The target is the ribosome-associated translation inhibitor RaiA from a Chitinophagaceae bacterium. The site is a mostly helical surface bordered by a strand, with a nonpolar center and charged side chains around it.

Target sequence: MMQINIQSPGIKLNQKLNGFVQEKVEKLFNYYSELISIDITLRVSNSETKENKICEIRLVIPGNDILASAQCKTFEEGVLSVVEIIKVRLKRKKSKIIGTRNDFSPKHLPN

The starting design is a helical minibinder of 65 residues: DREEIRAQMEFLRQRYRVLQVALRQVEEELRQGVDIEENREIRRYLKRQMRITRRHYRRLRRLLQ

Co-folded model of the target and the binder:
């Protein structure tokens, strides 16, 4: 069973947003087989701008966890943006774990 | 089909904004000195994805002309 924990301190997380977040992050389990759990925090900052929605995602994996965050106008864009960062970080970690052959690792390709 | 092209253009516009937000976060982490080598690789990847997305958007826009 996938373990996804969503925290939204100081705001009410409606079912539509909760479902969107779960849908987008649960795909990460297909992306990285050693993913144990995902912790998400959705909060609003004190920023005067309309870009005051903060999404923080922690992936619990063997070894060091992977963290990313973003500040956006909407939580939906924030989640998508953090997932983009996380996908790259997962790809890099997967390449190091597998990597006696670095054919597709960005770290070891000259171009 | 023009309607499908317009839908794809909207998707690409939204993807570009998502990549911009991700890039902004990574550049902030670089300014703070966090995970410099890793974040330089991520920055390079994000900038490449933004270029590809913009190119595809412009190509679709020309098809509507």
């Amino acid at each position: 069973m996938m373990q996804i924990n969503i925290q939204s301190p100081g705001i009410k997380l409606n079912q539509k947003l909760n479902g969107f977040v779960q849908e987008k992050v649960e795909k990460l389990f297909n992306y990285y087989s050693e993913l144990i759990s995902i912790d998400i925090t959705l909060r609003v900052s004190n920023s005067e701008t309309k870009e005051n929605k903060i999404c923080e995602i922690r992936l619990v994996i063997p070894g060091n966890d992977i963290l990313a965050s973003a500040q956006c106008k909407t939580f939906e864009e924030g989640v998508l943006s953090v997932v983009e960062i996380i996908k790259v970080r997962l790809k890099r970690k997967k390449s190091k774990i597998i990597g006696t052959r670095n054919d597709f690792s960005p770290k070891h390709l000259p171009n | 089909d023009r309607e499908e092209i317009r839908a794809q253009m909207e998707f690409l516009r939204q993807r570009y904004r998502v990549l911009q937000v991700a890039l902004r976060q990574v550049e902030e982490e670089l300014r703070q000195g966090v995970d410099i080598e890793e974040n330089r690789e991520i920055r390079r990847y994000l900038k490449r994805q933004m270029r590809i997305t913009r190119r595809h958007y412009r190509r679709l826009r020309r098809l509507l002309q």

On the target, Leu80, Ser81, Ile85 and Val88 form the middle of the site, with acidic Glu77 and Glu84 alongside and basic Arg89 and Arg92 at one end. The binder's first helix covers much of this surface, and its second helix meets the basic end. All structures here are modelled, and the effect of each change is deduced from a computed assessment of the interface, with nothing measured. Every change is to the binder, and each candidate is compared with the incumbent, the best design so far.

The first candidate is Val18Ala. In the binder's first helix, Val18 rests against target Leu80 and Ser81, and its backbone hydrogen bonds to Ser81. Predicted binding is reduced. Alanine keeps the hydrogen bond and the Leu80 contact but no longer packs against Ser81, while binder Gln14 now reaches Leu80. In this setting, the new contact apparently does not make up for the smaller side chain.

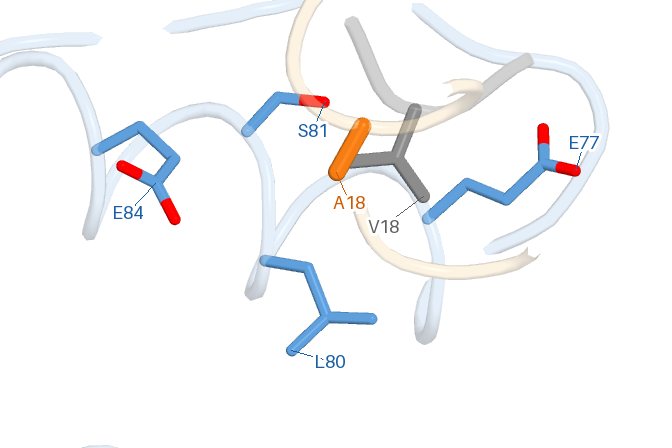
Val18Ala near target Glu77, Leu80, Ser81 and Glu84, with the old side chain in gray, the new one in orange and target residues in blue. In every panel, a dashed line is a polar contact in that particular model; the description keeps to bonds found in a majority of the models.

Glu38Phe alters a second-helix glutamate that forms a salt bridge with target Arg89 and lies against Arg92. Predicted binding is greatly reduced. The binder cannot be placed reliably, so the ring's contacts are unknown. A likely cause is the loss of a negative charge facing the arginines.

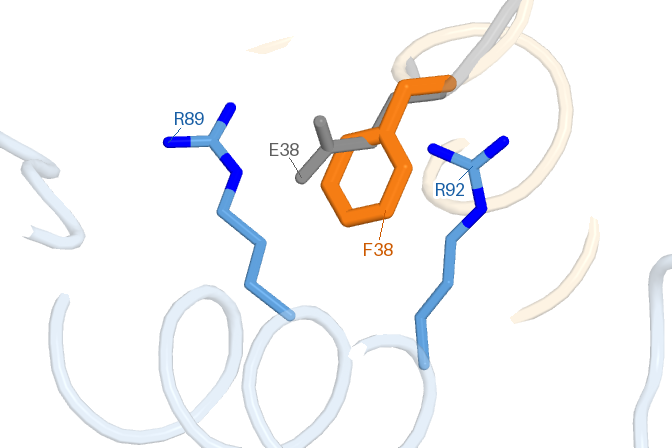
Glu38Phe, overlaid on the incumbent's pose, with target Arg89 and Arg92.

Glu38Lys replaces the same partner of target Arg89 and Arg92 with a long, flexible amine. The result is a large reduction in predicted binding, with no dependable arrangement of the complex. Lysine cannot supply the salt bridge, and its positive charge is probably repelled by this end of the site.

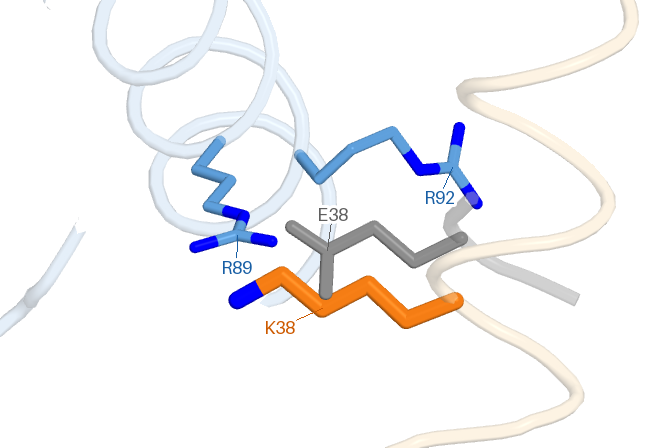
Glu38Lys beside target Arg89 and Arg92.

Tyr45Phe removes the hydroxyl from a second-helix ring that leans on target Val88. Predicted binding is sharply reduced, and the binder's position becomes uncertain. The Val88 contact does not explain this, since phenylalanine could pack in much the same way. The hydroxyl may have a polar role that the starting contacts do not reveal.

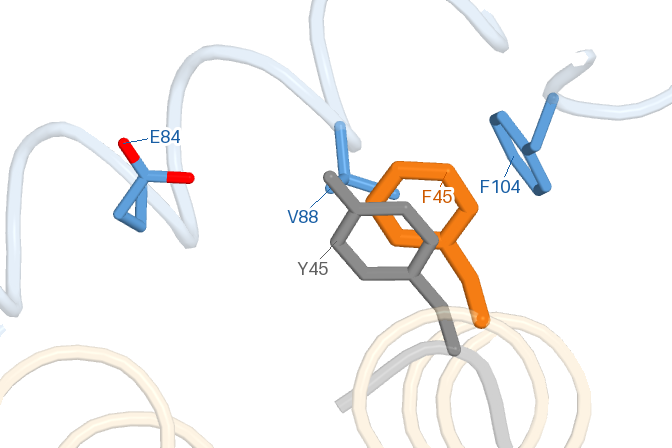
Tyr45Phe with target Glu84, Val88 and Phe104.

Arg17His changes a first-helix residue that forms a salt bridge with target Glu77. This candidate has reduced predicted binding. Histidine still reaches Glu77, now through a hydrogen bond. Being shorter and mostly neutral, it is probably a weaker partner for the carboxylate.

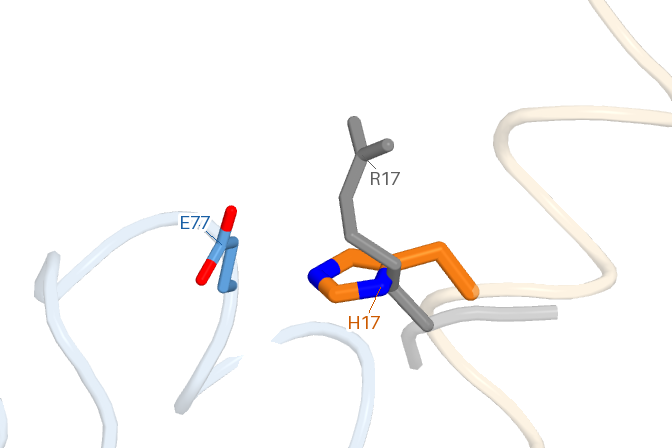
Arg17His opposite target Glu77.

The next candidate combines Arg17His, Val18Pro, Ala22Met and Glu41Asp. In the incumbent, Arg17 pairs with target Glu77, Val18 touches target Leu80 and Ser81, Ala22 sits against target Ser81 and Ile85, and Glu41 pairs with target Arg92. Predicted binding is greatly reduced, and no trustworthy pose emerges. Proline tends to disrupt a helix, methionine may crowd a close contact, and aspartate has less reach than glutamate. Only Arg17His has been tried alone, so the size of the loss cannot be assigned to any one change.

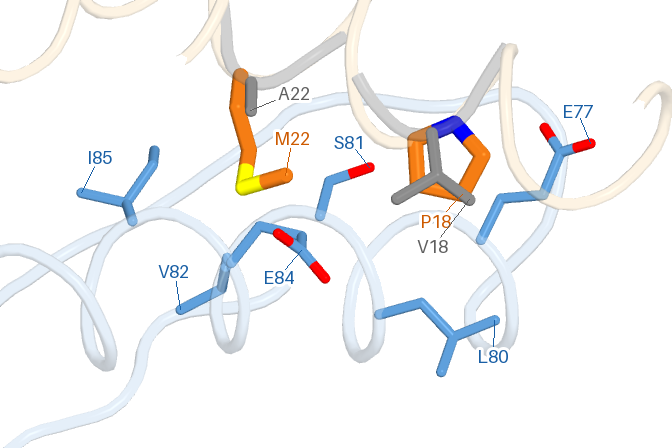
Ala22Met and Val18Pro, overlaid on the incumbent's pose, with target Glu77, Leu80, Ser81, Val82, Glu84 and Ile85.

Arg15Trp, Val21Ser, Ala22Leu and Glu38Tyr also come as a group. On the target side, the original residues meet Glu84 (a salt bridge from Arg15), Cys72 and Ser81 (from Val21), Ser81 and Ile85 (from Ala22), and Arg89 and Arg92 (from Glu38). Together the changes reduce predicted binding by a wide margin, leaving the new contacts unresolved. Lost charge pairs and added bulk are both plausible causes, and this candidate cannot separate them.

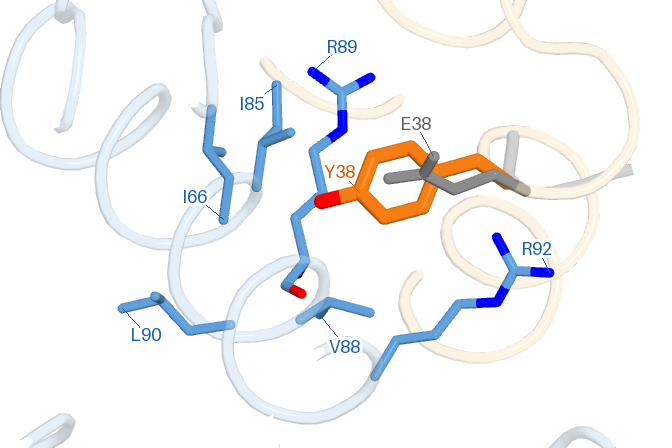
Glu38Tyr, overlaid on the incumbent's pose, among target residues including Ile85, Val88, Arg89 and Arg92.

Val21Glu puts an acid where the first helix touches target Cys72 and Ser81. Predicted binding is much reduced. The model finds no reliable placement, perhaps because the carboxylate would be partly shielded from water and close to the like charge of target Glu77.

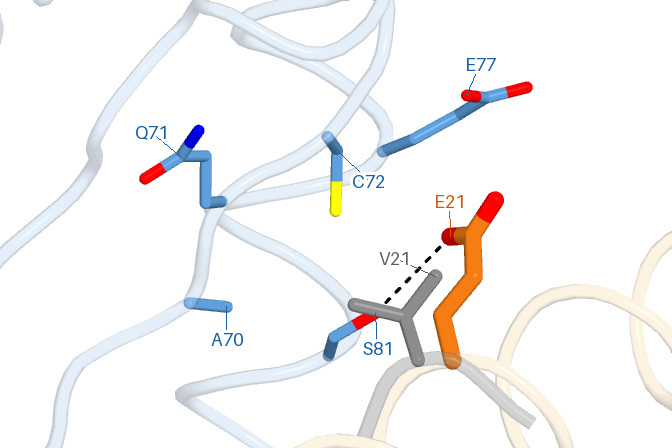
Val21Glu near target Ala70, Gln71, Cys72, Glu77 and Ser81.

Glu38Tyr now appears alone, at the position facing target Arg89 and Arg92. It strongly reduces predicted binding and leaves the pose in doubt. Phenylalanine, lysine and tyrosine all fare alike here, which suggests that the negative charge matters and that a neutral hydroxyl cannot stand in for it.

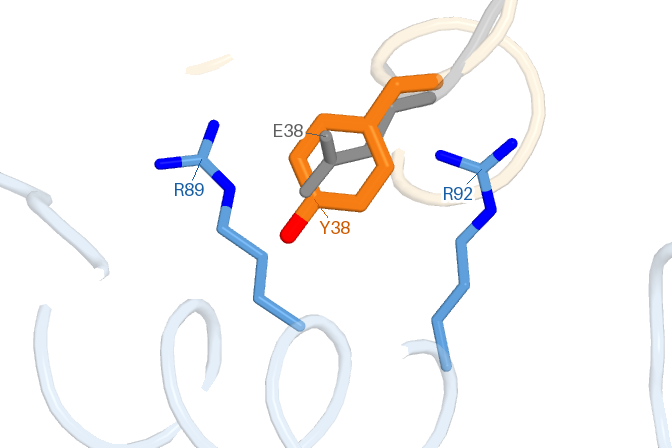
Glu38Tyr, overlaid on the incumbent's pose, with target Arg89 and Arg92.

Gln25Leu swaps an amide for a hydrocarbon where the first helix lies across target Ser69 and Ile85. Predicted binding is greatly reduced, with no well-defined complex to inspect. Leucine might seem a natural neighbor for Ile85, but glutamine's slimmer stem and polar tip may better suit the boundary between the target's helix and strand.

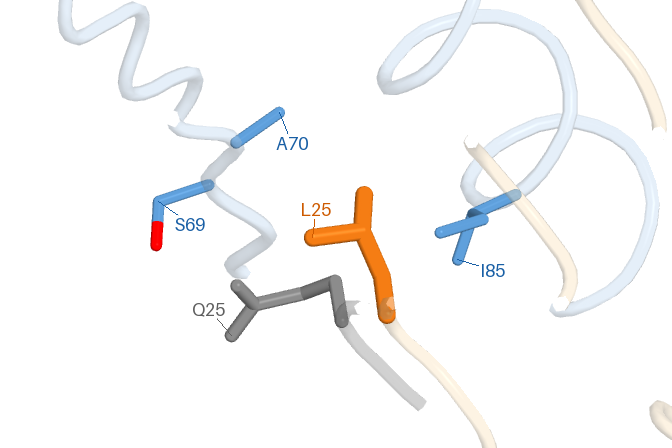
Gln25Leu with target Ser69, Ala70 and Ile85.

Ile42Val shortens a second-helix side chain that presses on target Val88 and Arg89. Predicted binding is improved, and this candidate replaces the starting design as the incumbent. Valine stays against Val88 and gives up the Arg89 contact. One possible reading is that the smaller residue leaves Arg89 more room to meet its polar partners on the binder.

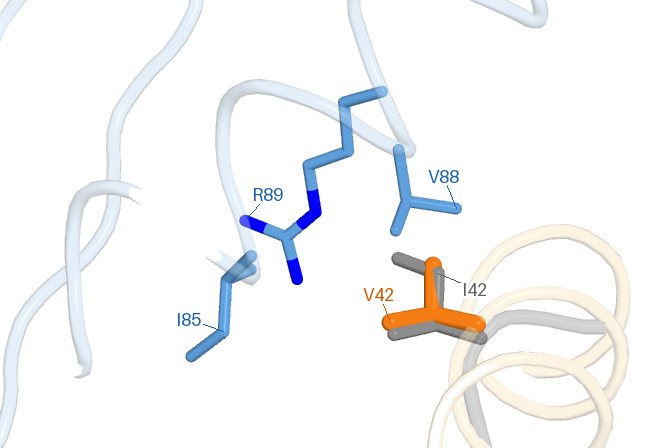
Ile42Val beside target Ile85, Val88 and Arg89.

With Val42 in place, Asn39Gln lengthens a second-helix amide that hydrogen bonds to target Arg89. A large reduction in predicted binding follows, and the binder has no secure placement. The functional group is the same, so the likely issue is geometry: the extra methylene may carry the amide past its partner.

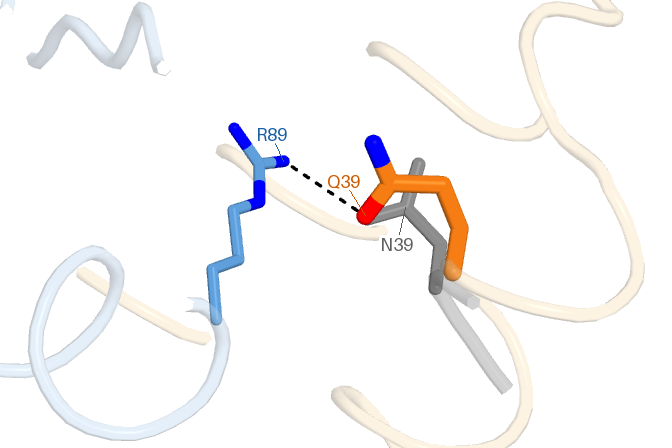
Asn39Gln opposite target Arg89.

Asn39Glu puts a carboxylate in place of that same hydrogen-bonding partner of target Arg89. Predicted binding is greatly reduced. The glutamate does form a salt bridge with Arg89, but packing is lost between binder Val21 and target Glu77, binder Ala22 and target Ser81, and binder Glu38 and target Arg89. As with glutamine, the side chain may be too long, so that an attractive local pairing costs fit across the interface.

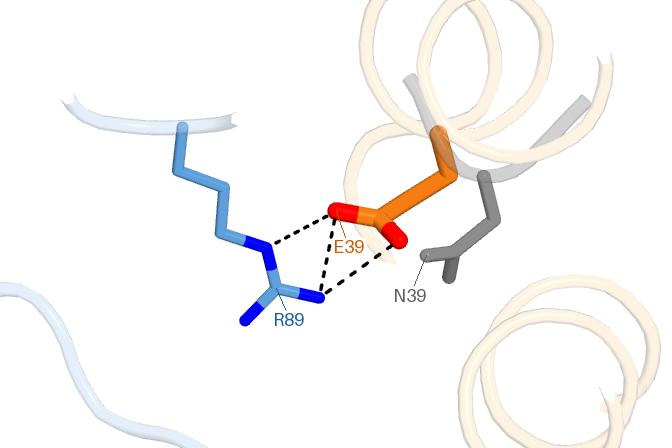
Asn39Glu opposite target Arg89.

Val18Phe places an aromatic ring at the position that contacts target Leu80 and Ser81. Predicted binding is sharply reduced, and the contacts can no longer be read with confidence. The incumbent's backbone is close enough here to hydrogen bond to Ser81, so there is probably little space for a ring.

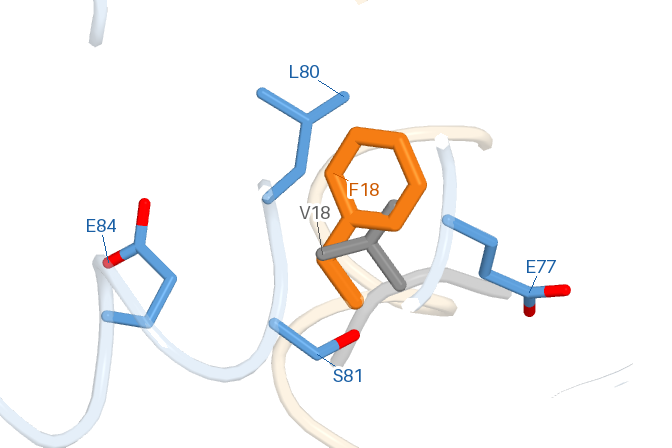
Val18Phe among target Glu77, Leu80, Ser81 and Glu84.

Val18Ala returns, this time on the Val42 incumbent, again trimming the valine that touches target Leu80 and Ser81. Predicted binding is improved, and Ala18 is carried forward. As before, alanine keeps the Leu80 contact and the backbone hydrogen bond to Ser81, and binder Gln14 reaches Leu80. Now, however, the binder also shifts: its Arg15 settles against target Glu84 and its Tyr45 hydrogen bonds to the backbone of target Phe104, while its Glu38 stops packing against target Arg89. The two Val18Ala candidates differ only at position 42, which suggests that the smaller side chains together permit a seating that Ala18 alone does not.

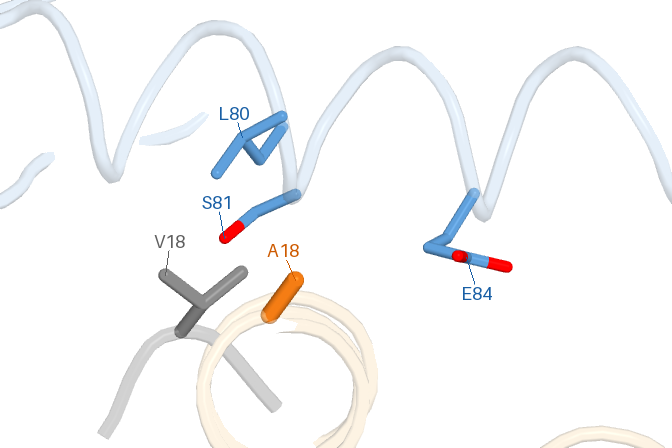
Val18Ala with target Leu80, Ser81 and Glu84.

His56Lys lies farther along the second helix, where histidine only grazes target Leu109. Predicted binding is essentially unchanged, so the incumbent keeps His56. Lysine finds no lasting partner, the binder moves, and the hydrogen bond from its Tyr45 to target Phe104 disappears. Neither that bond nor the histidine seems to contribute much.

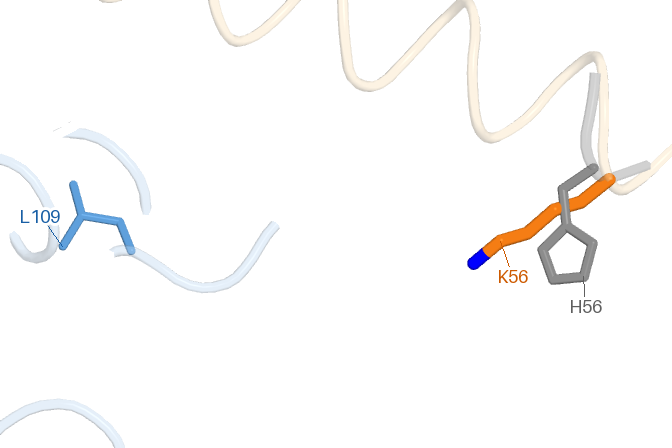
His56Lys near target Leu109.

Leu30Ile changes the branching of a first-helix residue that has no persistent contact with the target. The change improves predicted binding and joins the incumbent. Isoleucine makes no stable contact either, but the pose adjusts. Binder Glu38 gains a salt bridge with target Lys96, while binder Glu41 loses its bridge to target Arg92 and binder Tyr45 its bond to target Phe104. These exchanges do not clearly explain the gain, which may come indirectly from how the binder's helices pack together.

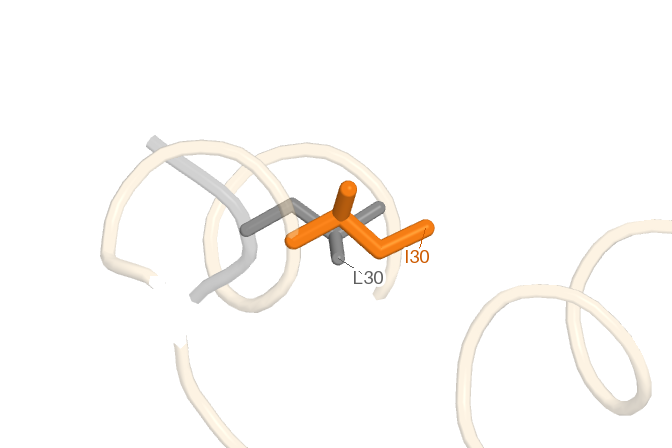
Leu30Ile, with no target residue near enough to be drawn.

Another candidate combines Gln14Met, Arg15Tyr, Val21Ala and Asp35Ala. In the incumbent, Gln14 touches target Leu80, Arg15 lies against target Glu84 in a salt bridge, and Val21 contacts target Cys72, Glu77 and Ser81. Asp35, in the binder's loop, has no regular partner on the target. Predicted binding is improved, and all four changes are kept.

Met14 now lies against target Phe20 as well as Leu80, a good chemical match for a flexible nonpolar chain. Tyr15 stays against target Glu84 and hydrogen bonds to it, while Ala21 only brushes target Gln71, Cys72 and Ser81. As the binder resettles, its Arg17 and Ala18 pack against target Glu77, and Arg17 regains the salt bridge it had there in the starting design. Binder Glu38 loses salt bridges to target Arg92 and Lys96, and binder Tyr45 loses contact with target Lys91. Wider nonpolar coverage and a closer approach to Glu77 may account for the gain, but no single change can be credited.

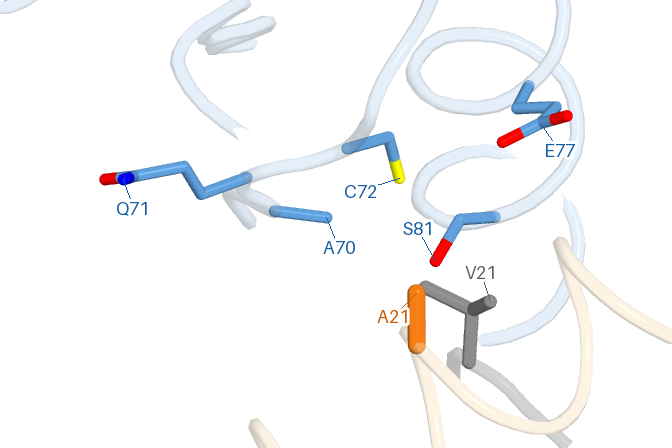
Val21Ala with target Ala70, Gln71, Cys72, Glu77 and Ser81.

This candidate is the best design overall, carrying Gln14Met, Arg15Tyr, Val18Ala, Val21Ala, Leu30Ile, Asp35Ala and Ile42Val. Its predicted binding is greatly improved over the start, and its interface is modelled with confidence.

Final sequence: DREEIRAQMEFLRMYYRALQAALRQVEEEIRQGVAIEENREVRRYLKRQMRITRRHYRRLRRLLQ

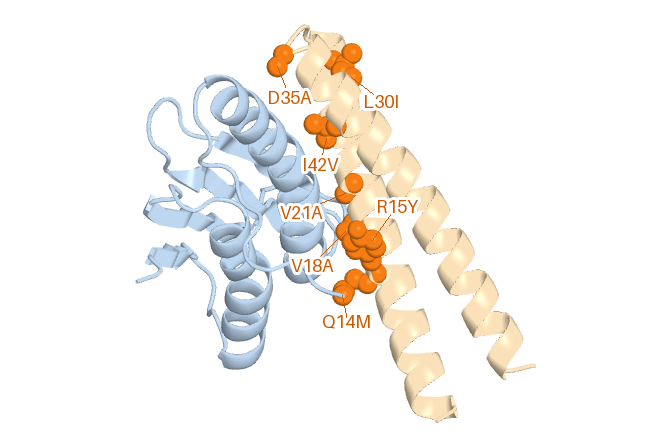
The whole final complex, with the target in pale blue, the binder in pale orange and the side chains that differ from the start as orange spheres.

Against this target, the predictions favor compact side chains over the center of the site. Binder Ala18 and Ala22 sit close to target Ser81 and hydrogen bond to it through their backbones, Val26 covers target Ile85, and Val42 meets target Ile85 and Val88. Alanine at 18 is favored only once position 42 is valine. Around this center, the best model has nonpolar Met14 on target Phe20 and Leu80, Tyr15 beside Leu19 on target Glu84, and a small residue at 21, although the choices at 14, 15 and 21 are supported only as a group.

At the rim, the predictions favor polar side chains matched in both charge and length: arginine at 17 for target Glu77, glutamine at 25 beside target Ser69, and glutamate at 38 with the short amide of Asn39 for target Arg89. They also favor tyrosine at 45, which in the final model rests on target Val88 and hydrogen bonds to Glu84. Binder Arg24, Glu29 and Glu41 add salt bridges to target Glu51, Arg89 and Arg92 respectively, though none is tested alone. The predictions argue against a large ring at 18, an acid at 21, leucine at 25, an aromatic or basic residue at 38, a longer side chain at 39 and removal of the hydroxyl at 45.